Shaping a minibinder against a Chloroflexota NUDIX hydrolase

A glutamate on a target helix was the landmark of this site, with both leucines and positively charged side chains of the starting binder gathered around it. The target was a NUDIX hydrolase from Chloroflexota, possibly one domain of it, and the binder was an 83-residue miniprotein with three helices. All structures and all effects of mutations were inferred from computational predictions, not measured.

Target: MTVPPFAVTHSQIVWSCRWYSVRQDVLRLADGSTAEYNTVQKGPAVFIVPITAAGEVVLIRSYRHPVGEWCWEVPAGAIQAGQTAEQAAVAELREEVGGTAESWQYFGRYFSANGFCDEAFHVYLATGVQLGQPEHEPLEIIEIHPTPILHALHMAQTGQITDGMSALALLLTLGSGGAGEQRSRGAEETERLRD

Starting binder: MKNKIKKLSEEEKEKLRELQQLFTKLFIRSLMSDDEDAKEFRALLIEGMRATRKFMENPSDEAFDKLVEAKEAIIKFLEKMEQ

Predicted starting complex, target first:
């Protein structure tokens, strides 16, 4: 059993809004002194790598006010109260790109900014995606860009996708899938289908 | 069929999830090629994914038959490529 390296002696919310809050903890350090640590409480989210039947990744381009830039991203959003992560992913794909998918695969849970924020992202691959009418809010400025998969991977590898979790999601779901042993595994997979 | 398919056991659901994962793995691997065989393979895999999803969502004899048909088409394609 591991013991946290700091004792929290006091905790309070020092700011809140519709989307997040800031919790201030007072920590007791090993030398007996105290320090404050502010944490953004945002809760969990989903990231979706959507692949169309034509083999394109559905990227979005969004204006991100906090950084003042247009960013290349994958569809992403908060998990609402009462939703499973997969339910949130399904809803978010429809809302952001009007998309539905034939298959969903889960790729794990990651923190977006663990030095100051508690947000965890759940990564999904959505395959067989068909696009439709999105449902964007007025503050959301989102362009939808189906992009050839090798080009999207190149963008992630060369820093053109400046949203780190979007780049991670692309590399995690797509970057490792093509390099495996091919011939003997193909025959093995054919036999699995025959069962 | 005398016995209508109405509900799936947890074991059956897990096997269907594994099948979806296999179709998805094959689909992603196929993206390394853009020839006409690869395009045909991807279309078959998308139909396999769709049939699997529909059977999982609304189990029925008709949905099962569609799934079997989709699976057989993929197997036939793979057997053709082995020649």
């Amino acid at each position: 059993m591991t013991v946290p390296p700091f004792a929290v002696t006091h905790s309070q919310i020092v700011w809140s809004c519709r989307w997040y809050s800031v919790r201030q903890d007072v920590l007791r350090l090993a030398d007996g002194s105290t320090a404050e640590y502010n944490t953004v409480q945002k809760g969990p989210a989903v990231f979706i790598v959507p692949i169309t039947a034509a083999g394109e990744v559905v990227l979005i381009r969004s204006y991100r006010h906090p950084v003042g830039e247009w960013c290349w991203e994958v569809p992403a959003g908060a998990i609402q109260a009462g939703q499973t992560a997969e339910q949130a992913a399904v809803a978010e794909l429809r809302e952001e790109v009007g998309g539905t998918a034939e298959s969903w695969q889960y790729f794990g849970r990651y923190f977006s900014a663990n030095g100051f924020c508690d947000e965890a992202f759940h990564v999904y691959l959505a395959t067989g995606v068909q696009l439709g009418q999105p449902e964007h809010e007025p503050l959301e400025i989102i362009e939808i860009h189906p992009t050839p998969i090798l080009h999207a991977l190149h963008m992630a590898q060369t820093g053109q996708i400046t949203d780190g979790m979007s780049a991670l999601a692309l590399l995690l779901t797509l970057g490792s899938g093509g390099a495996g042993e091919q011939r003997s595994r193909g025959a093995e997979e054919t036999e699995r289908l025959r069962d | 069929m005398k016995n209508k398919i109405k509900k799936l056991s947890e074991e059956e659901k897990e096997k269907l999830r594994e099948l979806q994962q296999l179709f998805t793995k094959l689909f992603i691997r196929s993206l390394m090629s853009d020839d006409e065989d690869a395009k045909e393979f991807r279309a078959l895999l998308i139909e396999g994914m769709r049939a699997t999803r529909k059977f999982m969502e609304n189990p029925s004899d008709e949905a099962f038959d569609k799934l079997v048909e989709a699976k057989e088409a993929i197997i036939k394609f793979l057997e053709k490529m082995e020649q």

The binder's first helix met that glutamate, target E189, and also reached target S103, T127 and I149. Its second helix lay by target E102, and its third by target L193 and R194. Each variant was made from, and compared with, the best design so far, called the current lead.

1. L22S+I74V changed a binder leucine that lay against target E189, R192 and L193, and an isoleucine that only grazed L193. For this pair, predicted binding was lower, and the starting design remained the current lead. S22 hydrogen-bonded to E189 and V74 rested on L193, but the binder shifted and lost its hydrogen bonds to target E102 and S103. A small polar serine may have been a poor substitute for leucine's nonpolar surface, though neither mutation was tested alone.

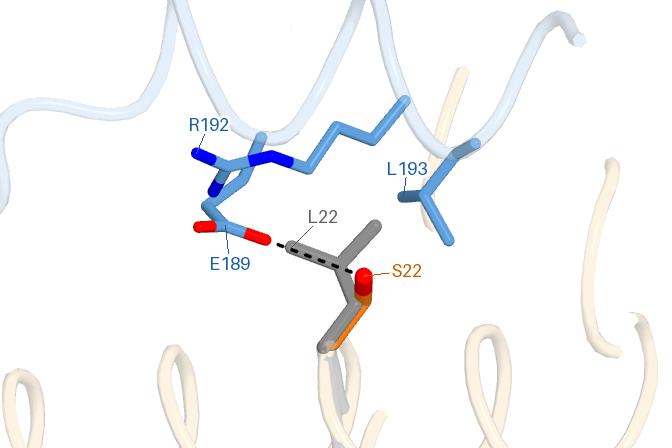
L22S near target E189, R192 and L193, with the old binder laid onto the new pose, the old side chain gray, the new one orange and target residues blue. Only one of the repeated predictions is pictured each time, with dashes for its possible hydrogen bonds; some don't hold up in repeat predictions, and the text doesn't count them.

2. M49H+R53V altered the second helix, where binder M49 rested on target S103 and T127 and binder R53 formed a salt bridge with target E102. The pair was flagged as probably binding far more loosely than the current lead, and was dropped. No reliable pose emerged, so there were no new contacts to read. Valine cannot form a salt bridge, and histidine is more rigid and polar than methionine; either could have mattered.

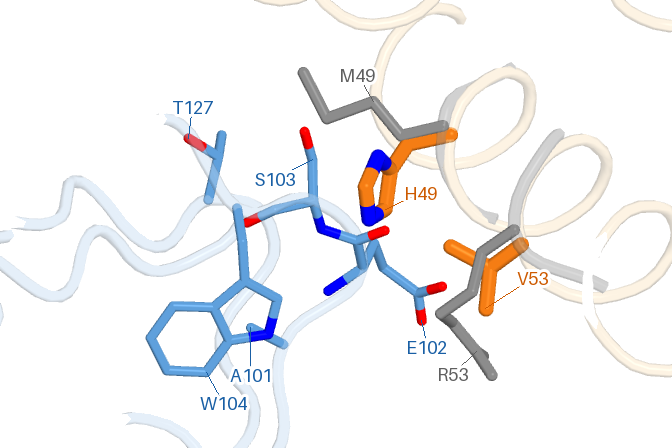
M49H+R53V laid onto the earlier design's pose, near target E102, S103 and T127.

3. M49F replaced only the binder methionine that lay on target S103 and T127. This mutant's predicted binding was greatly diminished, and it was not kept. Again the binder could not be placed with confidence. Methionine can bend to fit a strand surface, whereas phenylalanine's broad, rigid ring may have been harder to accommodate.

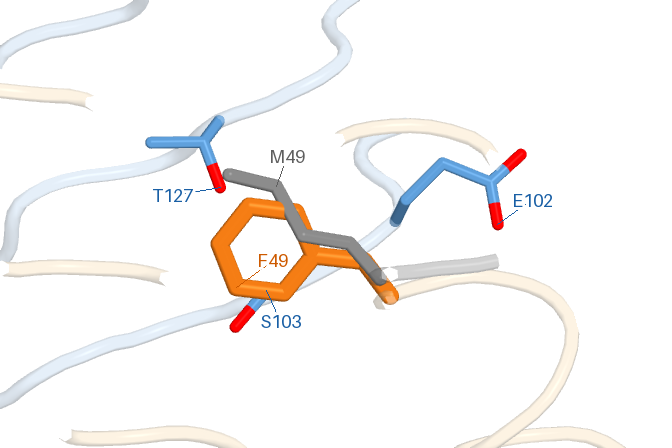
M49F near target E102, S103 and T127.

4. L26K+F27N changed neighbors on the first helix: binder L26 touched target E189, and binder F27 covered target A53 and T127. Judged against the current lead, the variant's predicted hold was far looser, so it was set aside. It gave no dependable pose. Lysine might in principle have paired with E189, but removing adjacent hydrophobic side chains from the middle of the interface probably cost more than any such pairing could repay.

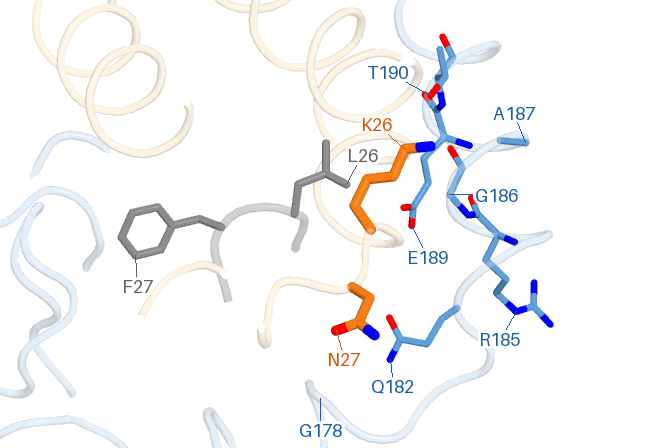
L26K+F27N laid onto the earlier design's pose, near target Q182, R185, E189 and T190.

5. K25R+E82R changed a binder lysine that formed a salt bridge with target E189 while sitting near the like-charged R192, and a glutamate that brushed target T190. The modeled complex suggested tighter binding, and the variant became the current lead, carrying both mutations forward. R82 rested against target A187. R25, however, lost the salt bridge and stayed close to R192, which binder L22 no longer touched. These contacts did not readily explain the gain, and neither arginine could be credited alone.

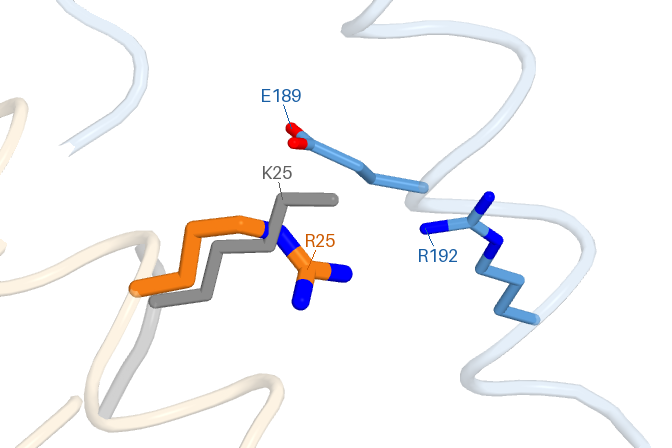
K25R beside target E189 and R192.

6. L31F+R82H replaced a binder leucine lying on target G55 and I149, along with the arginine on target A187. The resulting complex was likely far looser than the current lead's, and the pair was rejected. F31 extended its reach to target A53 and A54, and H82 touched target G186. Meanwhile binder Q20 lost its hydrogen bond to the target E102 backbone, and binder I46 left target A53. The larger ring may have crowded this loop, although the change at position 82 could also have contributed.

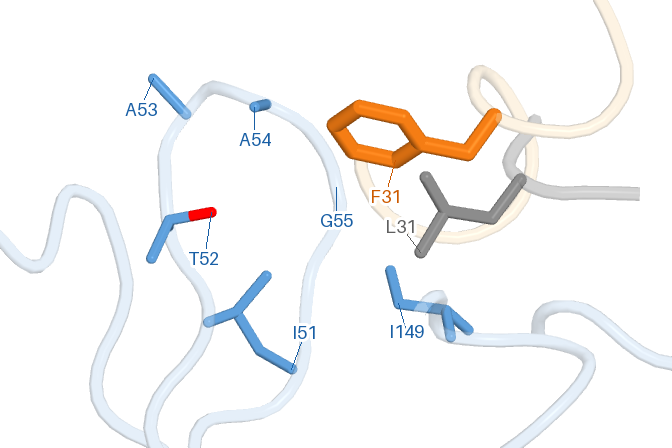
L31F near target A53, A54, G55 and I149.

7. F23D+R29H altered binder F23, which lay on target L193, and binder R29, which formed a salt bridge with target E189. For these mutations, computed binding was much lower, and neither was retained. D23 found no stable partner, and H29 merely skimmed target G177 and A179. The binder moved, with its L22 and K71 both losing contact with L193. Aspartate is ill suited to covering a leucine, and histidine is shorter than arginine and mostly uncharged, so both mutations plausibly hurt.

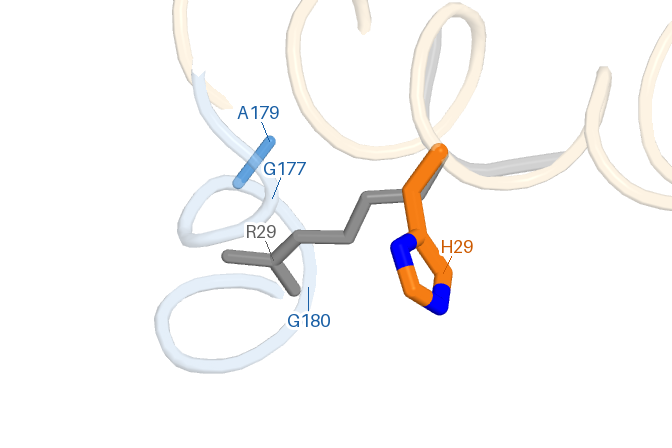
R29H near target G177, A179 and G180, with the old binder laid onto the new pose.

8. L31S changed just the binder leucine on target G55 and I149. It was flagged as probably binding more tightly, and joined K25R and E82R in the current lead. S31 kept the contact with G55 and gave up I149, while binder F27 reached target G55 and binder R25 reached target A179. A smaller side chain may have let the first helix settle closer to the target, a reading that also fitted the result with phenylalanine in variant 6.

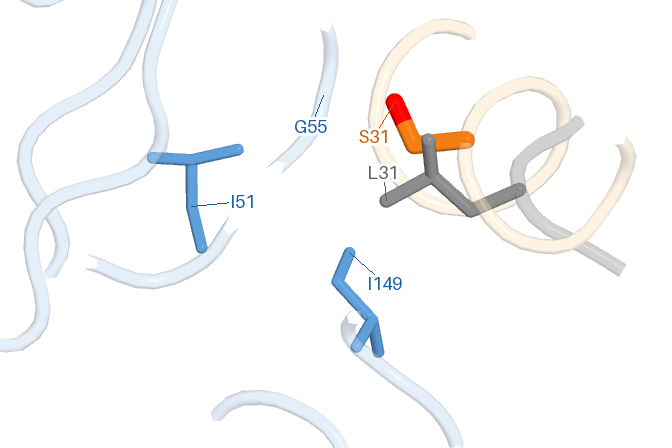
L31S near target I51, G55 and I149.

9. I28V trimmed a binder isoleucine nestled among target I51, L174, A179 and G180. The mutant's predicted binding was essentially preserved, and the current lead stayed as it was. V28 retained only L174, binder R25 left target G180, and binder T24 gained target L125. Valine is also branched and hydrophobic, which apparently sufficed despite its shorter reach.

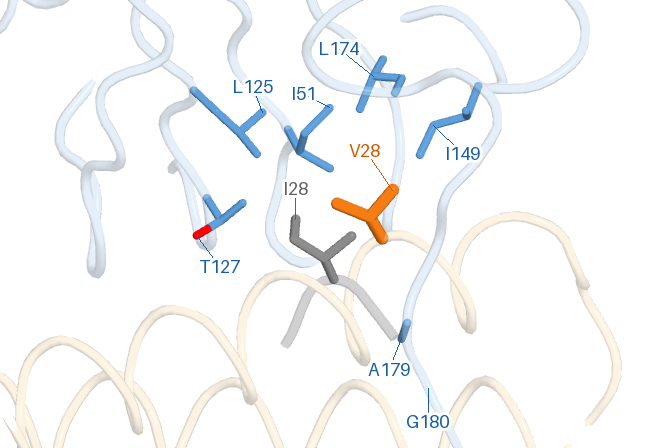
I28V among target I51, L174, A179 and G180.

10. M32F+M49F exchanged two binder methionines, M32 on target I149 and L150, and M49 on target S103 and T127. Judged against the current lead, the modeled hold was looser, and the variant was discarded. F32 added target L153 and G177, and F49, this time in a defined pose, added target E102. However, binder Q20 and T24 lost their hydrogen bonds to target E102 and S103. The rings may have wedged the binder away from that strand. Variant 3 cast suspicion on F49, leaving the effect of F32 unresolved.

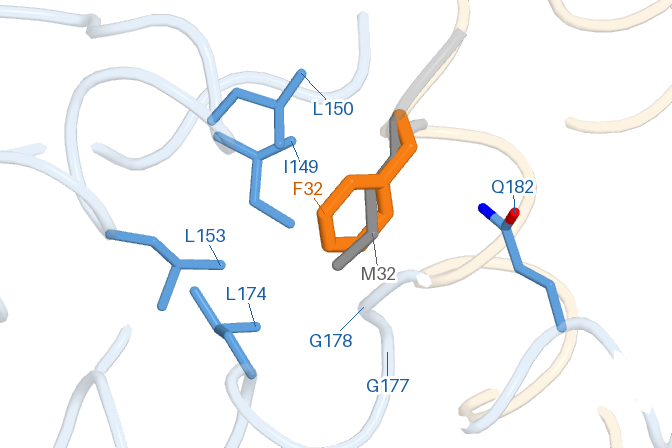
M32F near target I149, L150, L153 and G177.

11. I46L+I75F changed binder isoleucines that touched target A53 and target L193 and R194, respectively. The modeled complex suggested little change in binding, and the pair was not adopted. L46 stayed on A53, while F75 kept the old partners and added target T190. Binder L19 took up contact with L193 as binder F23 lost it, and the salt bridge from binder R29 to target E189 disappeared. Both positions remained hydrophobic, and the gains and losses may have canceled.

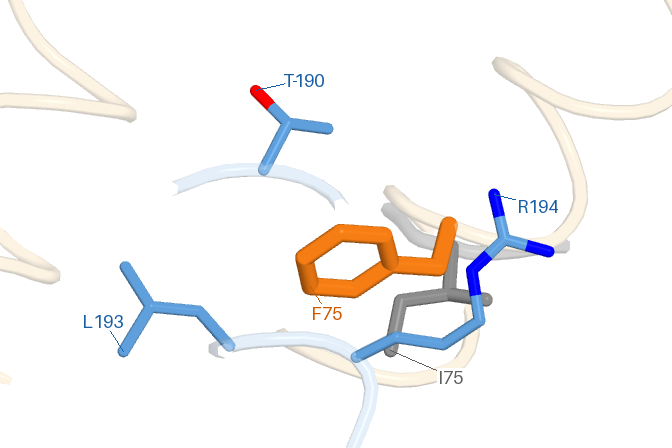
I75F against target T190, L193 and R194.

12. T24N+I28V altered binder T24, which hydrogen-bonded to target S103 and touched T127, and binder I28, which sat among target I51, L174, A179 and G180. This complex was likely about as tight as the current lead's and did not replace it. N24 hydrogen-bonded to target S103, Q105 and T127, and V28 lay on target L125 and L174. Binder R53 gained a hydrogen bond to the target E102 backbone as binder Q20 lost one, and binder R25 left A179 and G180. The interface seemed to have traded contacts without net benefit.

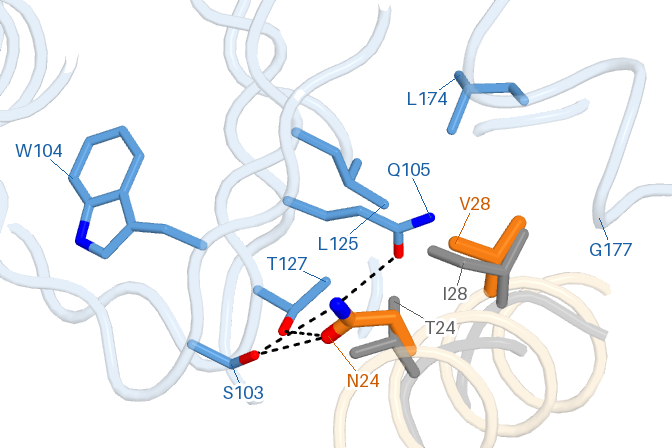
T24N+I28V near target S103, Q105, L125, T127 and L174.

13. S31L+F41L restored leucine where binder S31 touched target G55, and changed binder F41, which had no lasting target contact. For this combination, predicted binding was lower, so S31 and F41 stayed. L31 regained target I149, and L41 still had no steady partner. Binder F27 lost target I51 and G55, and binder I28 also lost I51. This mirrored variant 8 and supported the idea that bulk at position 31 held its neighbors off the target, although an indirect effect of F41L remained possible.

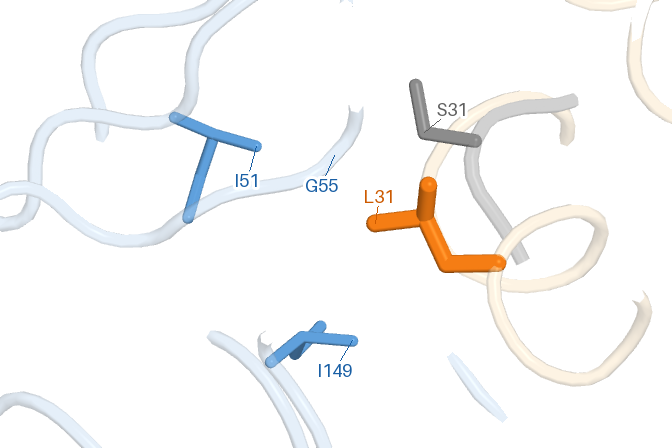
S31L near target I51, G55 and I149.

14. R25Q+L26N changed binder R25, by then lying along target A179, G180 and Q182, and binder L26, which rested on target E189. The pair was flagged as probably binding far more weakly than the current lead, and went no further. Q25 had no persistent contact, N26 hydrogen-bonded to E189, and the binder shifted, with its I28 leaving target G180. As in variant 1, a new hydrogen bond to E189 accompanied a poorer prediction. Losing arginine's reach, leucine's nonpolar surface or both may have unseated the helix.

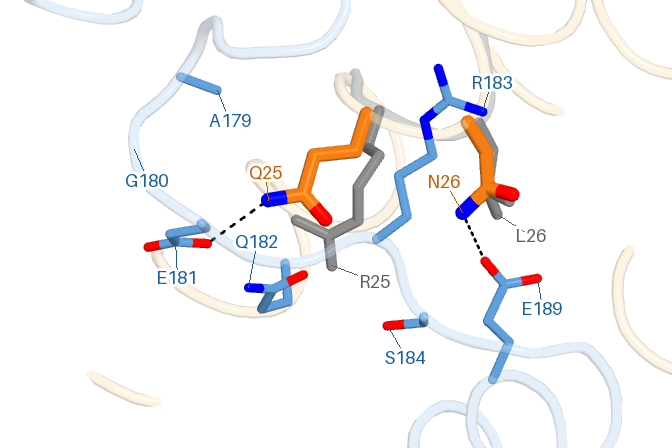
R25Q+L26N near target A179, G180, Q182 and E189.

15. Q21K put a positive charge on a binder position that only just reached target Q105. Predicted binding was preserved in this mutant, and the current lead was unchanged. K21 made the same glancing contact, suggesting that this position was too peripheral for the swap to matter.

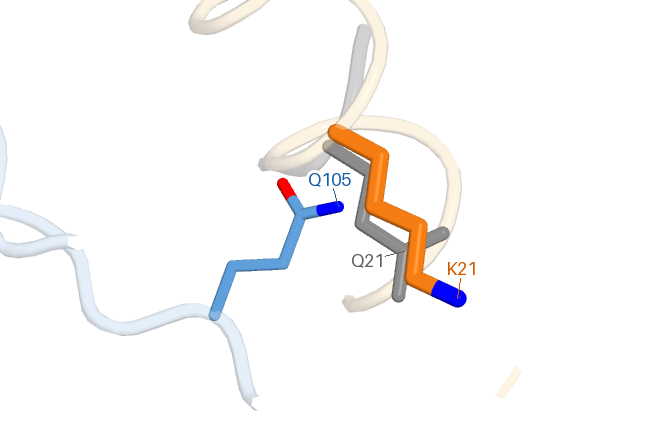
Q21K beside target Q105.

16. T24N, now alone, replaced the binder threonine that hydrogen-bonded to target S103 and lay on T127. Judged against the current lead, its computed hold was neither firmer nor looser, and it was not carried forward. N24 again bonded to target S103, Q105 and T127 and touched L125, while binder S31 reached target I149. As in variant 12, binder Q20 lost its bond to the target E102 backbone, and binder R25 left A179 and G180. Asparagine's amide suited these polar strand residues, but its extra bonds were probably offset by those losses.

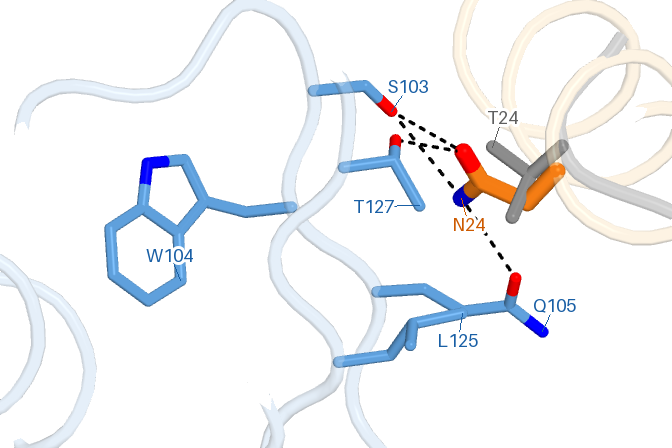
T24N near target S103, Q105, L125 and T127.

17. S9T+F64Y changed a binder loop residue and a third-helix residue, neither in regular contact with the target. The modeled complex suggested essentially unchanged binding, and neither mutation was kept. T9 and Y64 also stayed clear of the target, and the only contact lost was between binder R25 and target G180. Conservative changes away from the interface would be expected to do little.

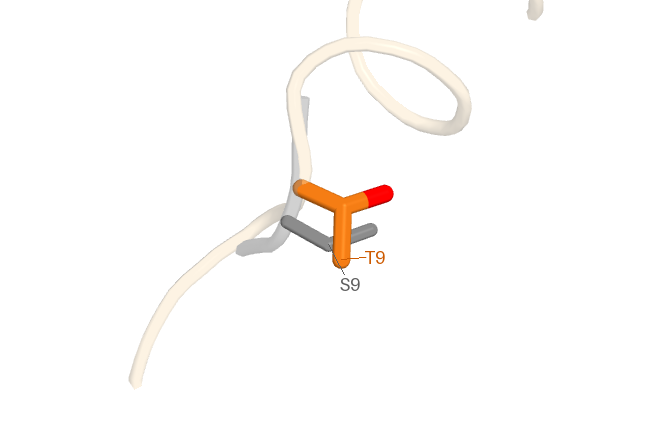
S9T, with no target residue close enough to be drawn.

The best design overall was variant 8, carrying K25R+L31S+E82R. Its predicted binding was far better than that of the starting design, and its interface was modeled with confidence.

Final binder: MKNKIKKLSEEEKEKLRELQQLFTRLFIRSSMSDDEDAKEFRALLIEGMRATRKFMENPSDEAFDKLVEAKEAIIKFLEKMRQ

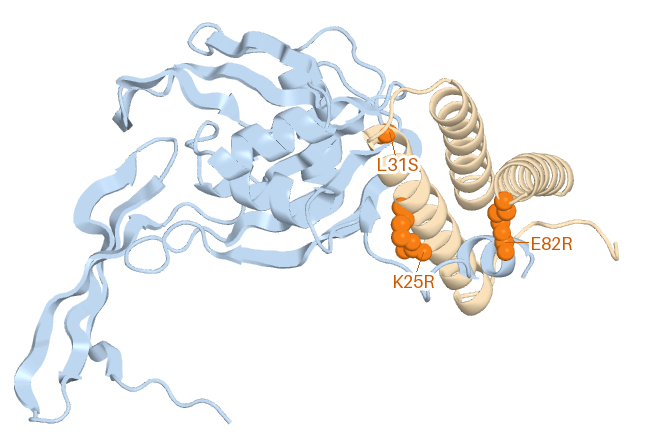
The whole final complex, with the target pale blue, the binder pale orange and the side chains that differ from the start as orange spheres.

The predictions favored a binder whose first helix carried most of the interface with hydrophobic side chains: L22, F23 and L26 against target E189 and L193, F27 over target I51, A53, G55 and T127, isoleucine or valine at 28 against target L174, and M32 on target I149 and L150. The clearest single preference was for small serine over leucine at binder position 31, facing target G55. Flexible methionine was favored over phenylalanine at 49, and either threonine or asparagine served at 24 to hydrogen-bond with target S103. Binder positions 46 and 75 tolerated a joint swap to other hydrophobic residues.

Around this core, the favored design paired binder R50 and R53 with target E102, binder R29 with target E189, and binder E79 with target R194, while binder Q20 and K71 bonded to the target backbone. Arginines at 25 and 82 were favored as a pair. The predictions argued against added bulk at 31 or 49 and against polar replacements at 22, 23, 26 and 27, although the latter were tested only alongside other mutations. Extra contacts at one position were no guide to better predicted binding when other parts of the binder lost theirs.